The target is the plasmid stabilization system protein ParE, from Flavobacteriales.

Target sequence: MEIRWSNFALQDLEQIEDYIGNRFTYKEYQKFIEILNRKIELIVDRKVIFQKLEQSSDYNKLLITEQTTLIYKLETKYLKILRLYNNYQNEDKKFVIDDL

Starting nanobody, numbered sequentially along its chain: QVQLVESGGGLVQAGGSLRLSCAASGFTFSSYPMAWFRRAPGKEREFVAAIGRSDSTTHYADSVKGRFTISRDHAKNTVSLQMNSLRPEDTAVYYCAAEGYYIGRLEDESSYDYWGQGTRVTVSA

Predicted complex (target, then binder):
């Protein structure tokens, strides 16, 4: 299974790293990376319920931490990481998904 | 293709300073985690310093904390390692590395897919 990150997802990850780096230590960065990788493994191994982002969406969501929701799409050969949404940003704003 | 080219190595006396630079090209994105590793004669390559996707995420090996500073210049697409209070044990070939799409710990050599050829630093007593 190949894991592919969209440009927007990488930008989201950069913002999360900036938040952690400005407020916490490298230990919290390591913890976030470990949690993220474990959750991705659960998707790849199909050990989570594939909750849809919206009723008719082709995309799925998974809570990573209380602050972060992963938006993804699982295909036969690829897991596409599409966004890392900040749960505490303005909930009324829509975000753009760059489908690979 | 990602390409990394180190520069700034040389001979310096103990207690001196040296600044290494790593020029990156071939990125489709402006920010990847970047790191410096080094290999001393007769030893395995070891972690020195890293900077994350955000410039505020930095990590250093204990042996260099307080002496070395990693930084990034986004306009020049370069990562630098400022090395102060150099010691003879800092003598090594210094390698620049960049993380690919697989997300890992910054100090782990296996997190980095792209490597430069290295630049030699010699610190004389």
């Amino acid at each position: 299974m190949e894991i592919r990150w969209s440009n927007f997802a990488l930008q989201d990850l950069e913002q999360i790293e900036d938040y952690i780096g400005n407020r916490f230590t490298y230990k919290e960065y390591q913890k976030f990376i470990e949690i993220l990788n474990r959750k991705i493994e659960l998707i790849v191994d199909r050990k989570v319920i594939f909750q849809k982002l919206e009723q008719s969406s082709d995309y799925n969501k998974l809570l990573i931490t209380e602050q972060t929701t992963l938006i993804y799409k699982l295909e036969t050969k690829y897991l596409k990481i599409l966004r890392l949404y900040n749960n505490y940003q303005n909930e009324d704003k829509k975000f753009v998904i760059d489908d690979l | 293709q990602v390409q990394l080219v180190e520069s700034g190595g040389g001979l310096v006396q103990a207690g001196g300073s040296l600044r290494l630079s790593c020029a990156a090209s071939g990125f489709t994105f402006s920010s990847y985690p970047m790191a410096w590793f080094r290999r001393a004669p007769g030893k395995e390559r070891e972690f020195v310093a890293a900077i994350g996707r955000s410039d505020s995420t930095t990590h250093y090996a204990d042996s260099v904390k307080g002496r070395f500073t990693i930084s990034r210049d986004h306009a020049k697409n370069t990562v630098s390692l400022q090395m102060n209070s150099l010691r003879p044990e800092d003598t090594a070939v210094y390698y620049c590395a960049a993380e690919g799409y697989y997300i890992g710990r910054l100090e782990d050599e296996s997190s980095y897919d792209y490597w430069g050829q290295g630049t030699r630093v010699t610190v004389s007593a």

All structures and binding effects described here were predicted by computation, and none was measured.

The first variant combined H59Y in the binder's CDR2 with E99G and I103R in CDR3, and it scored far below the starting design. Binder I103 had rested against target W5, L13 and I33, and H59 against target Y26, while E99 had no steady partner. The variant could not be placed reliably on the target. Putting a charged arginine into that hydrophobic patch was a plausible cause, though the three changes were not separated.

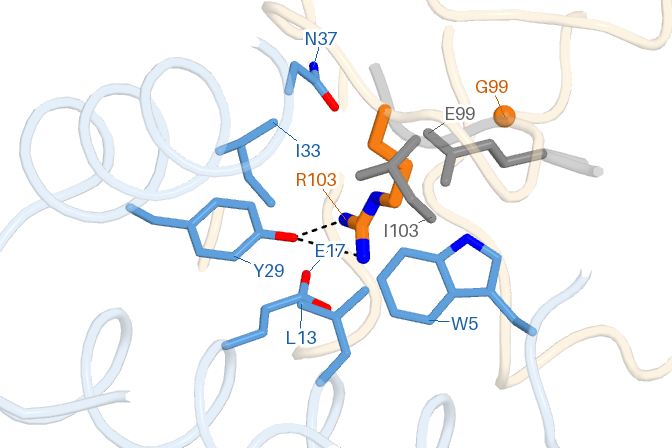
Binder changes I103R and E99G, with old side chains in gray, new ones in orange, and target residues including W5, L13 and I33 in blue. The close-ups each come from a single predicted structure, whose polar contacts are dashed; the description keeps to bonds found in a majority of the models.

Pairing S31N in CDR1 with H59F also gave a variant that scored far below the start, which remained the working design. Binder S31 had only grazed target E14, and the new complex was too uncertain to read. Phenylalanine keeps a ring at binder position 59 but lacks histidine's polar nitrogens, which may have mattered beside target Y26.

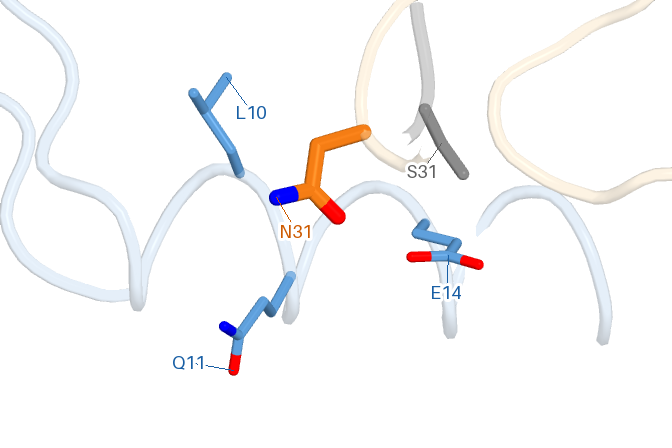
Binder change S31N, shown with target L10, Q11 and E14.

With R53M in CDR2 and Y101L in CDR3, the nanobody scored far below the working design. Binder R53 had lain along target L13, E14 and E17, forming a salt bridge and a backbone hydrogen bond with E17, whereas binder Y101 scarcely reached target W5. No dependable binding mode emerged. Methionine cannot form the salt bridge, making it the likelier culprit.

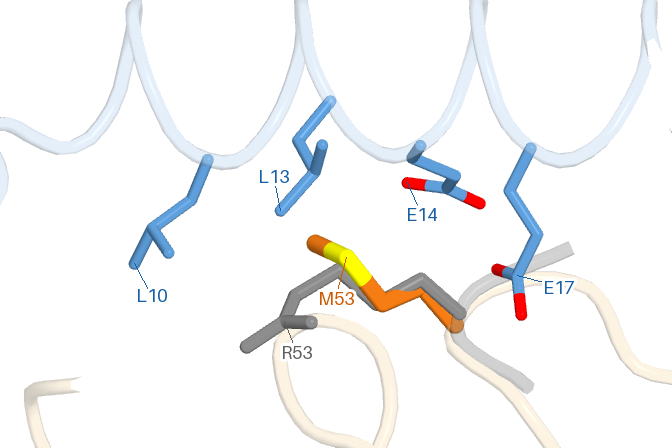
Binder change R53M, shown with target L13, E14 and E17.

The combination of S56V, Y101F and L106D scored far below the working design. In CDR2, S56 had hydrogen-bonded to target D18 and touched target G21; in CDR3, L106 had nestled against target Y26 and Y29. The variant's placement was uncertain, but valine lacks serine's hydroxyl, and aspartate is a poor substitute for leucine against aromatic rings. Either could have been costly.

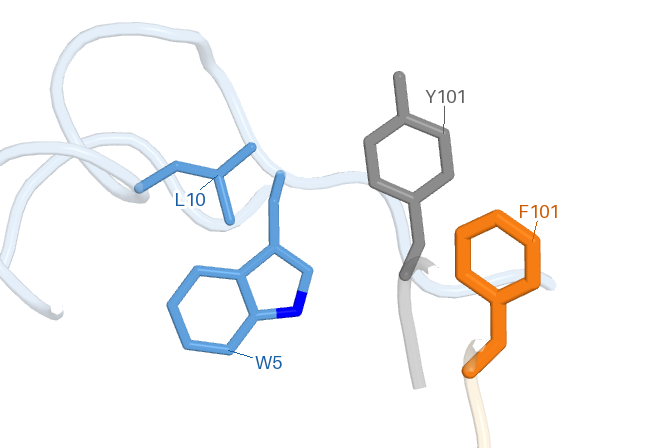
Binder change Y101F with target W5 and L10, the variant overlaid on the earlier design's pose.

Two CDR2 changes, S56Y and T57W, together scored below the working design. Binder T57 had hydrogen-bonded to the backbone of target E17 and leaned on target Y29, while binder S56 sat against target G21. So close to a helix, two large rings probably lacked room, although there was no trustworthy complex to confirm this.

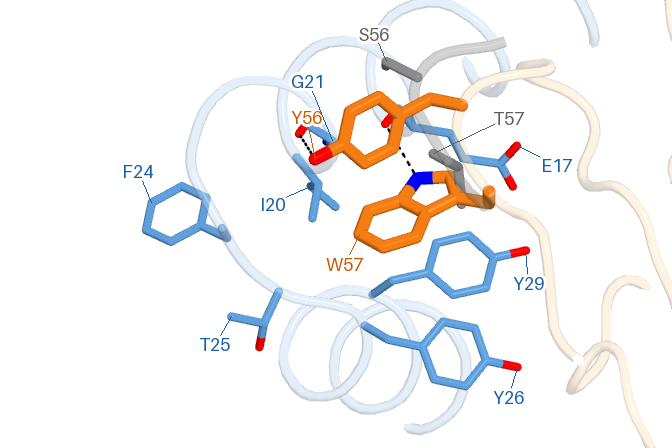
Binder changes T57W and S56Y, shown with target E17, G21, Y26 and Y29.

On its own, Y101F scored about level with the working design and was not kept. The tyrosine's marginal contact with target W5 gave way to no steady contact, so its hydroxyl appeared to contribute little. This also pointed to S56V, L106D or both as the trouble in the earlier variant containing Y101F.

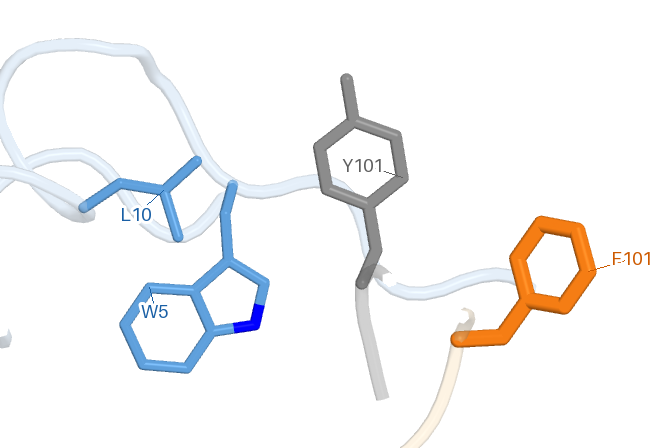
Binder change Y101F, shown with target W5 and L10.

The single CDR3 change G104Y scored below the working design. The glycine had just brushed target Y29 and I33, and with tyrosine the binder had no well-defined position. The ring may have crowded the target helix or distorted the binder's loop.

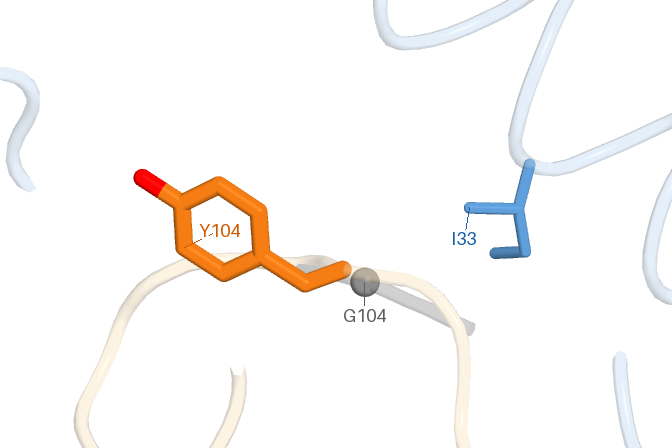
Binder change G104Y, shown with target I33.

A variant carrying F29Y in CDR1 and I103V in CDR3 scored above the working design and replaced it. The ring at binder position 29 shifted from target N7 to Q11, a polar neighbor that could suit tyrosine. Valine, one carbon smaller than isoleucine, preserved the contacts with target W5, L13 and I33 and the backbone hydrogen bond to target N37. Neither change could be credited alone, and the contacts did not clearly explain the gain.

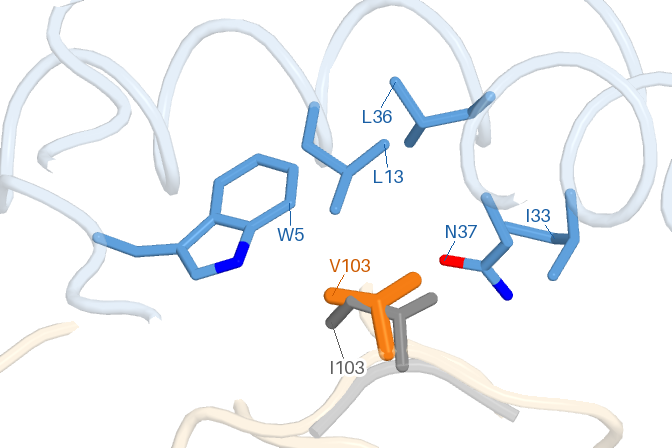
Binder change I103V, shown with target W5, L13, I33 and N37.

Next came R53K with L106I, which scored far below the new working design. Both changes look conservative, yet no reliable complex was predicted. Lysine keeps the charge but lacks the broad guanidinium group that had paired with target E17. Isoleucine branches closer to the backbone than leucine and may have fitted less well against target Y26 and Y29. Shape therefore seemed to matter at one or both sites.

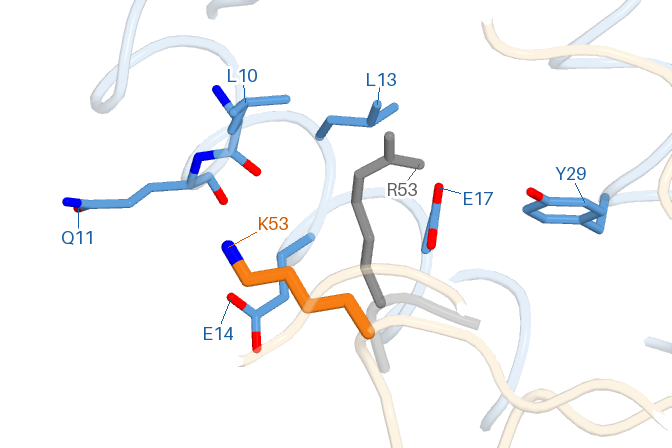
Binder change R53K with target L13, E14 and E17, the variant overlaid on the earlier design's pose.

E107I, alone in CDR3, scored far below the working design. The glutamate had both rested against target Y26 and hydrogen-bonded to it, and without it the binder's placement became uncertain. Isoleucine's side chain cannot accept that bond, suggesting that this part of the interface needed a polar partner.

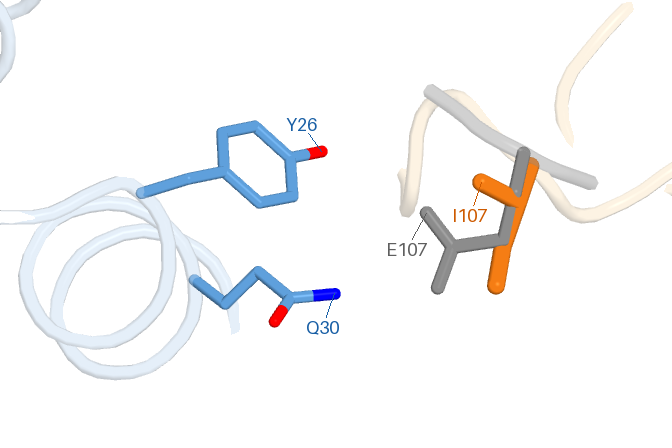
Binder change E107I, shown with target Y26 and Q30.

T57V, alone in CDR2, scored above the working design and was carried forward. Valine has nearly the shape of threonine, with a methyl in place of the hydroxyl. It gave up the hydrogen bond to the backbone of target E17 but lay against target E17 and Y29, while binder S54 gained a backbone hydrogen bond to that same glutamate. A more hydrophobic fit and the neighbor's new bond probably outweighed the loss.

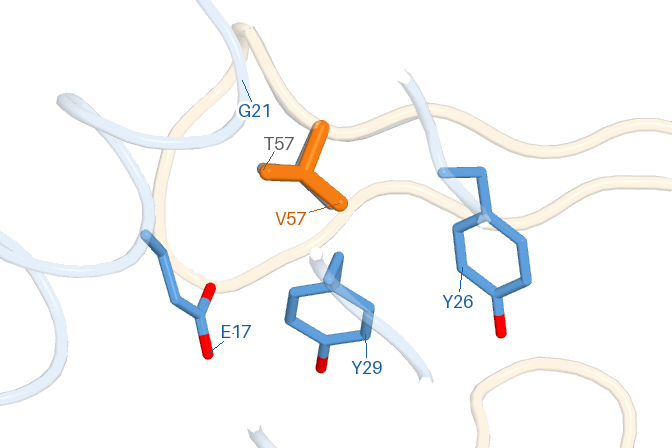
Binder change T57V, shown with target E17, G21, Y26 and Y29.

Three CDR3 changes, V103Y, L106W and E107V, left the nanobody scoring far below the working design. Binder V103 had occupied the patch formed by target W5, L13 and I33, and binder L106 and E107 had both engaged target Y26. The new contacts could not be established. Added bulk may have hurt, but losing the glutamate might have sufficed, as E107I suggested.

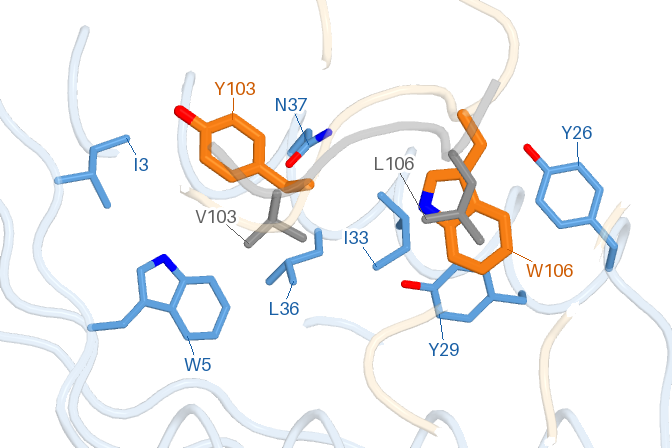
Binder changes V103Y and L106W, shown with target W5, Y26, Y29 and I33.

When S54R was combined with V103F, the variant scored far below the working design. Its contacts nevertheless looked attractive: arginine replaced serine's hydrogen bonds to target E17 and D18 with salt bridges to target E14 and D18, and phenylalanine kept valine's partners. Binder S56 also gained a hydrogen bond to target D18. However, binder R53 lost its contacts with target L13 and E14, and binder S31 lost a hydrogen bond it had by then formed to E14. The larger side chains may have made their contacts by displacing more valuable ones.

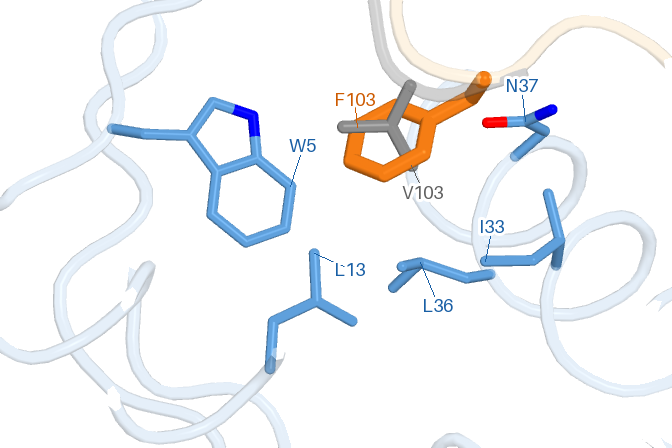
Binder change V103F, shown with target W5, L13, I33 and N37.

The binder changes Y29F and L106V scored far below the working design, and no convincing arrangement on the target emerged. Phenylalanine at binder position 29 had been compatible with the starting interface, so suspicion fell on L106V. The shorter valine may have failed to span target Y26 and Y29 as leucine had.

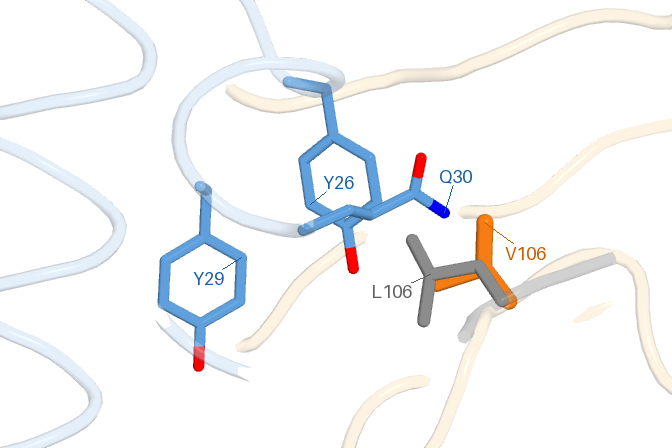
Binder change L106V, shown with target Y26, Y29 and Q30.

Three adjacent CDR3 changes, V103I, G104S and R105F, scored above the working design, and all were kept. Where arginine had contacted only target Q30, phenylalanine spread across target Q30, I33 and E34, and binder E107 gained a hydrogen bond to Q30. The restored isoleucine held on to target W5, L13 and N37, though no longer I33, and serine touched the target as lightly as glycine had. The ring's broader contact with the helix was the most plausible benefit, but it was not tested alone.

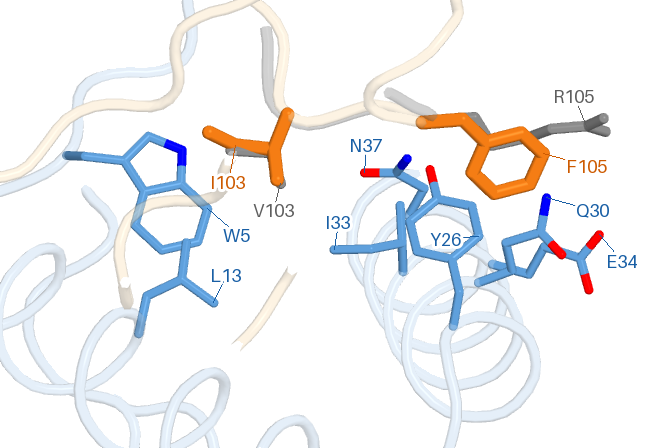
Binder changes V103I and R105F, shown with target W5, L13, Q30, I33 and E34.

A variant with S31E and L106Y scored far below this working design. Binder S31 had hydrogen-bonded to target E14, so glutamate there probably brought like charges together. Tyrosine may also have been too large for leucine's place against target Y26 and Y29. The modelled complex was too uncertain to distinguish these explanations.

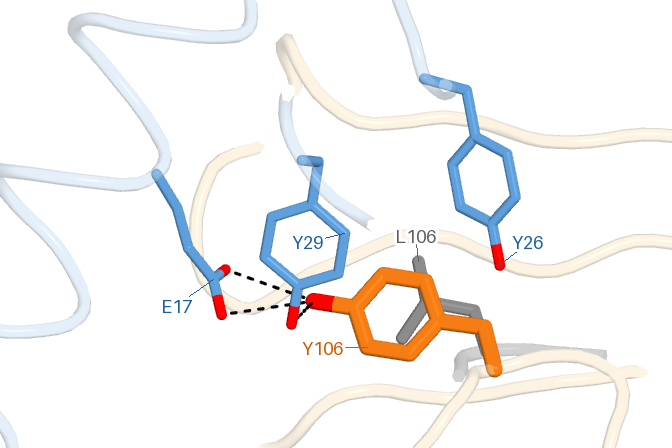
Binder change L106Y, shown with target E17, Y26 and Y29.

The best design overall carried F29Y, T57V, G104S and R105F, with position 103 back at isoleucine. It scored far above the start, and its interface was predicted with confidence.

Final sequence: QVQLVESGGGLVQAGGSLRLSCAASGFTYSSYPMAWFRRAPGKEREFVAAIGRSDSVTHYADSVKGRFTISRDHAKNTVSLQMNSLRPEDTAVYYCAAEGYYISFLEDESSYDYWGQGTRVTVSA

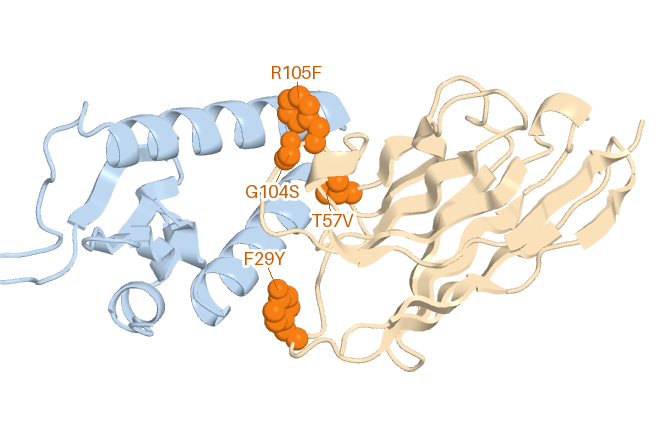
The whole final complex, with the target in pale blue, the binder in pale orange, and side chains that differ from the start as orange spheres.

Against the acidic helix bearing target E14, E17 and D18, the predictions favored arginine at binder position 53 and small hydrogen-bonding serines at 31, 54 and 56. Around target Y26 and Y29, they favored a compact hydrophobic valine at binder position 57 and a hydrogen-bond-accepting glutamate at 107, each supported by a single change. Binder H59 and L106 completed that cluster. Every variant replacing either scored far below its working design, though always with other changes present.

For target W5 and L13, the predictions favored isoleucine or valine at binder position 103, with a backbone hydrogen bond to target N37. The best design followed this with a small residue at 104 and a phenylalanine at 105 lying across target Q30, I33 and E34. Binder Y29, which ended up beside target L10, had no fixed partner, and binder Y101 seemed peripheral. The choices to avoid, on these predictions, were large rings at binder positions 56, 57, 103, 104 and 106, charges at the hydrophobic sites 103 and 106, an acid facing target E14, and the loss of binder R53 or E107.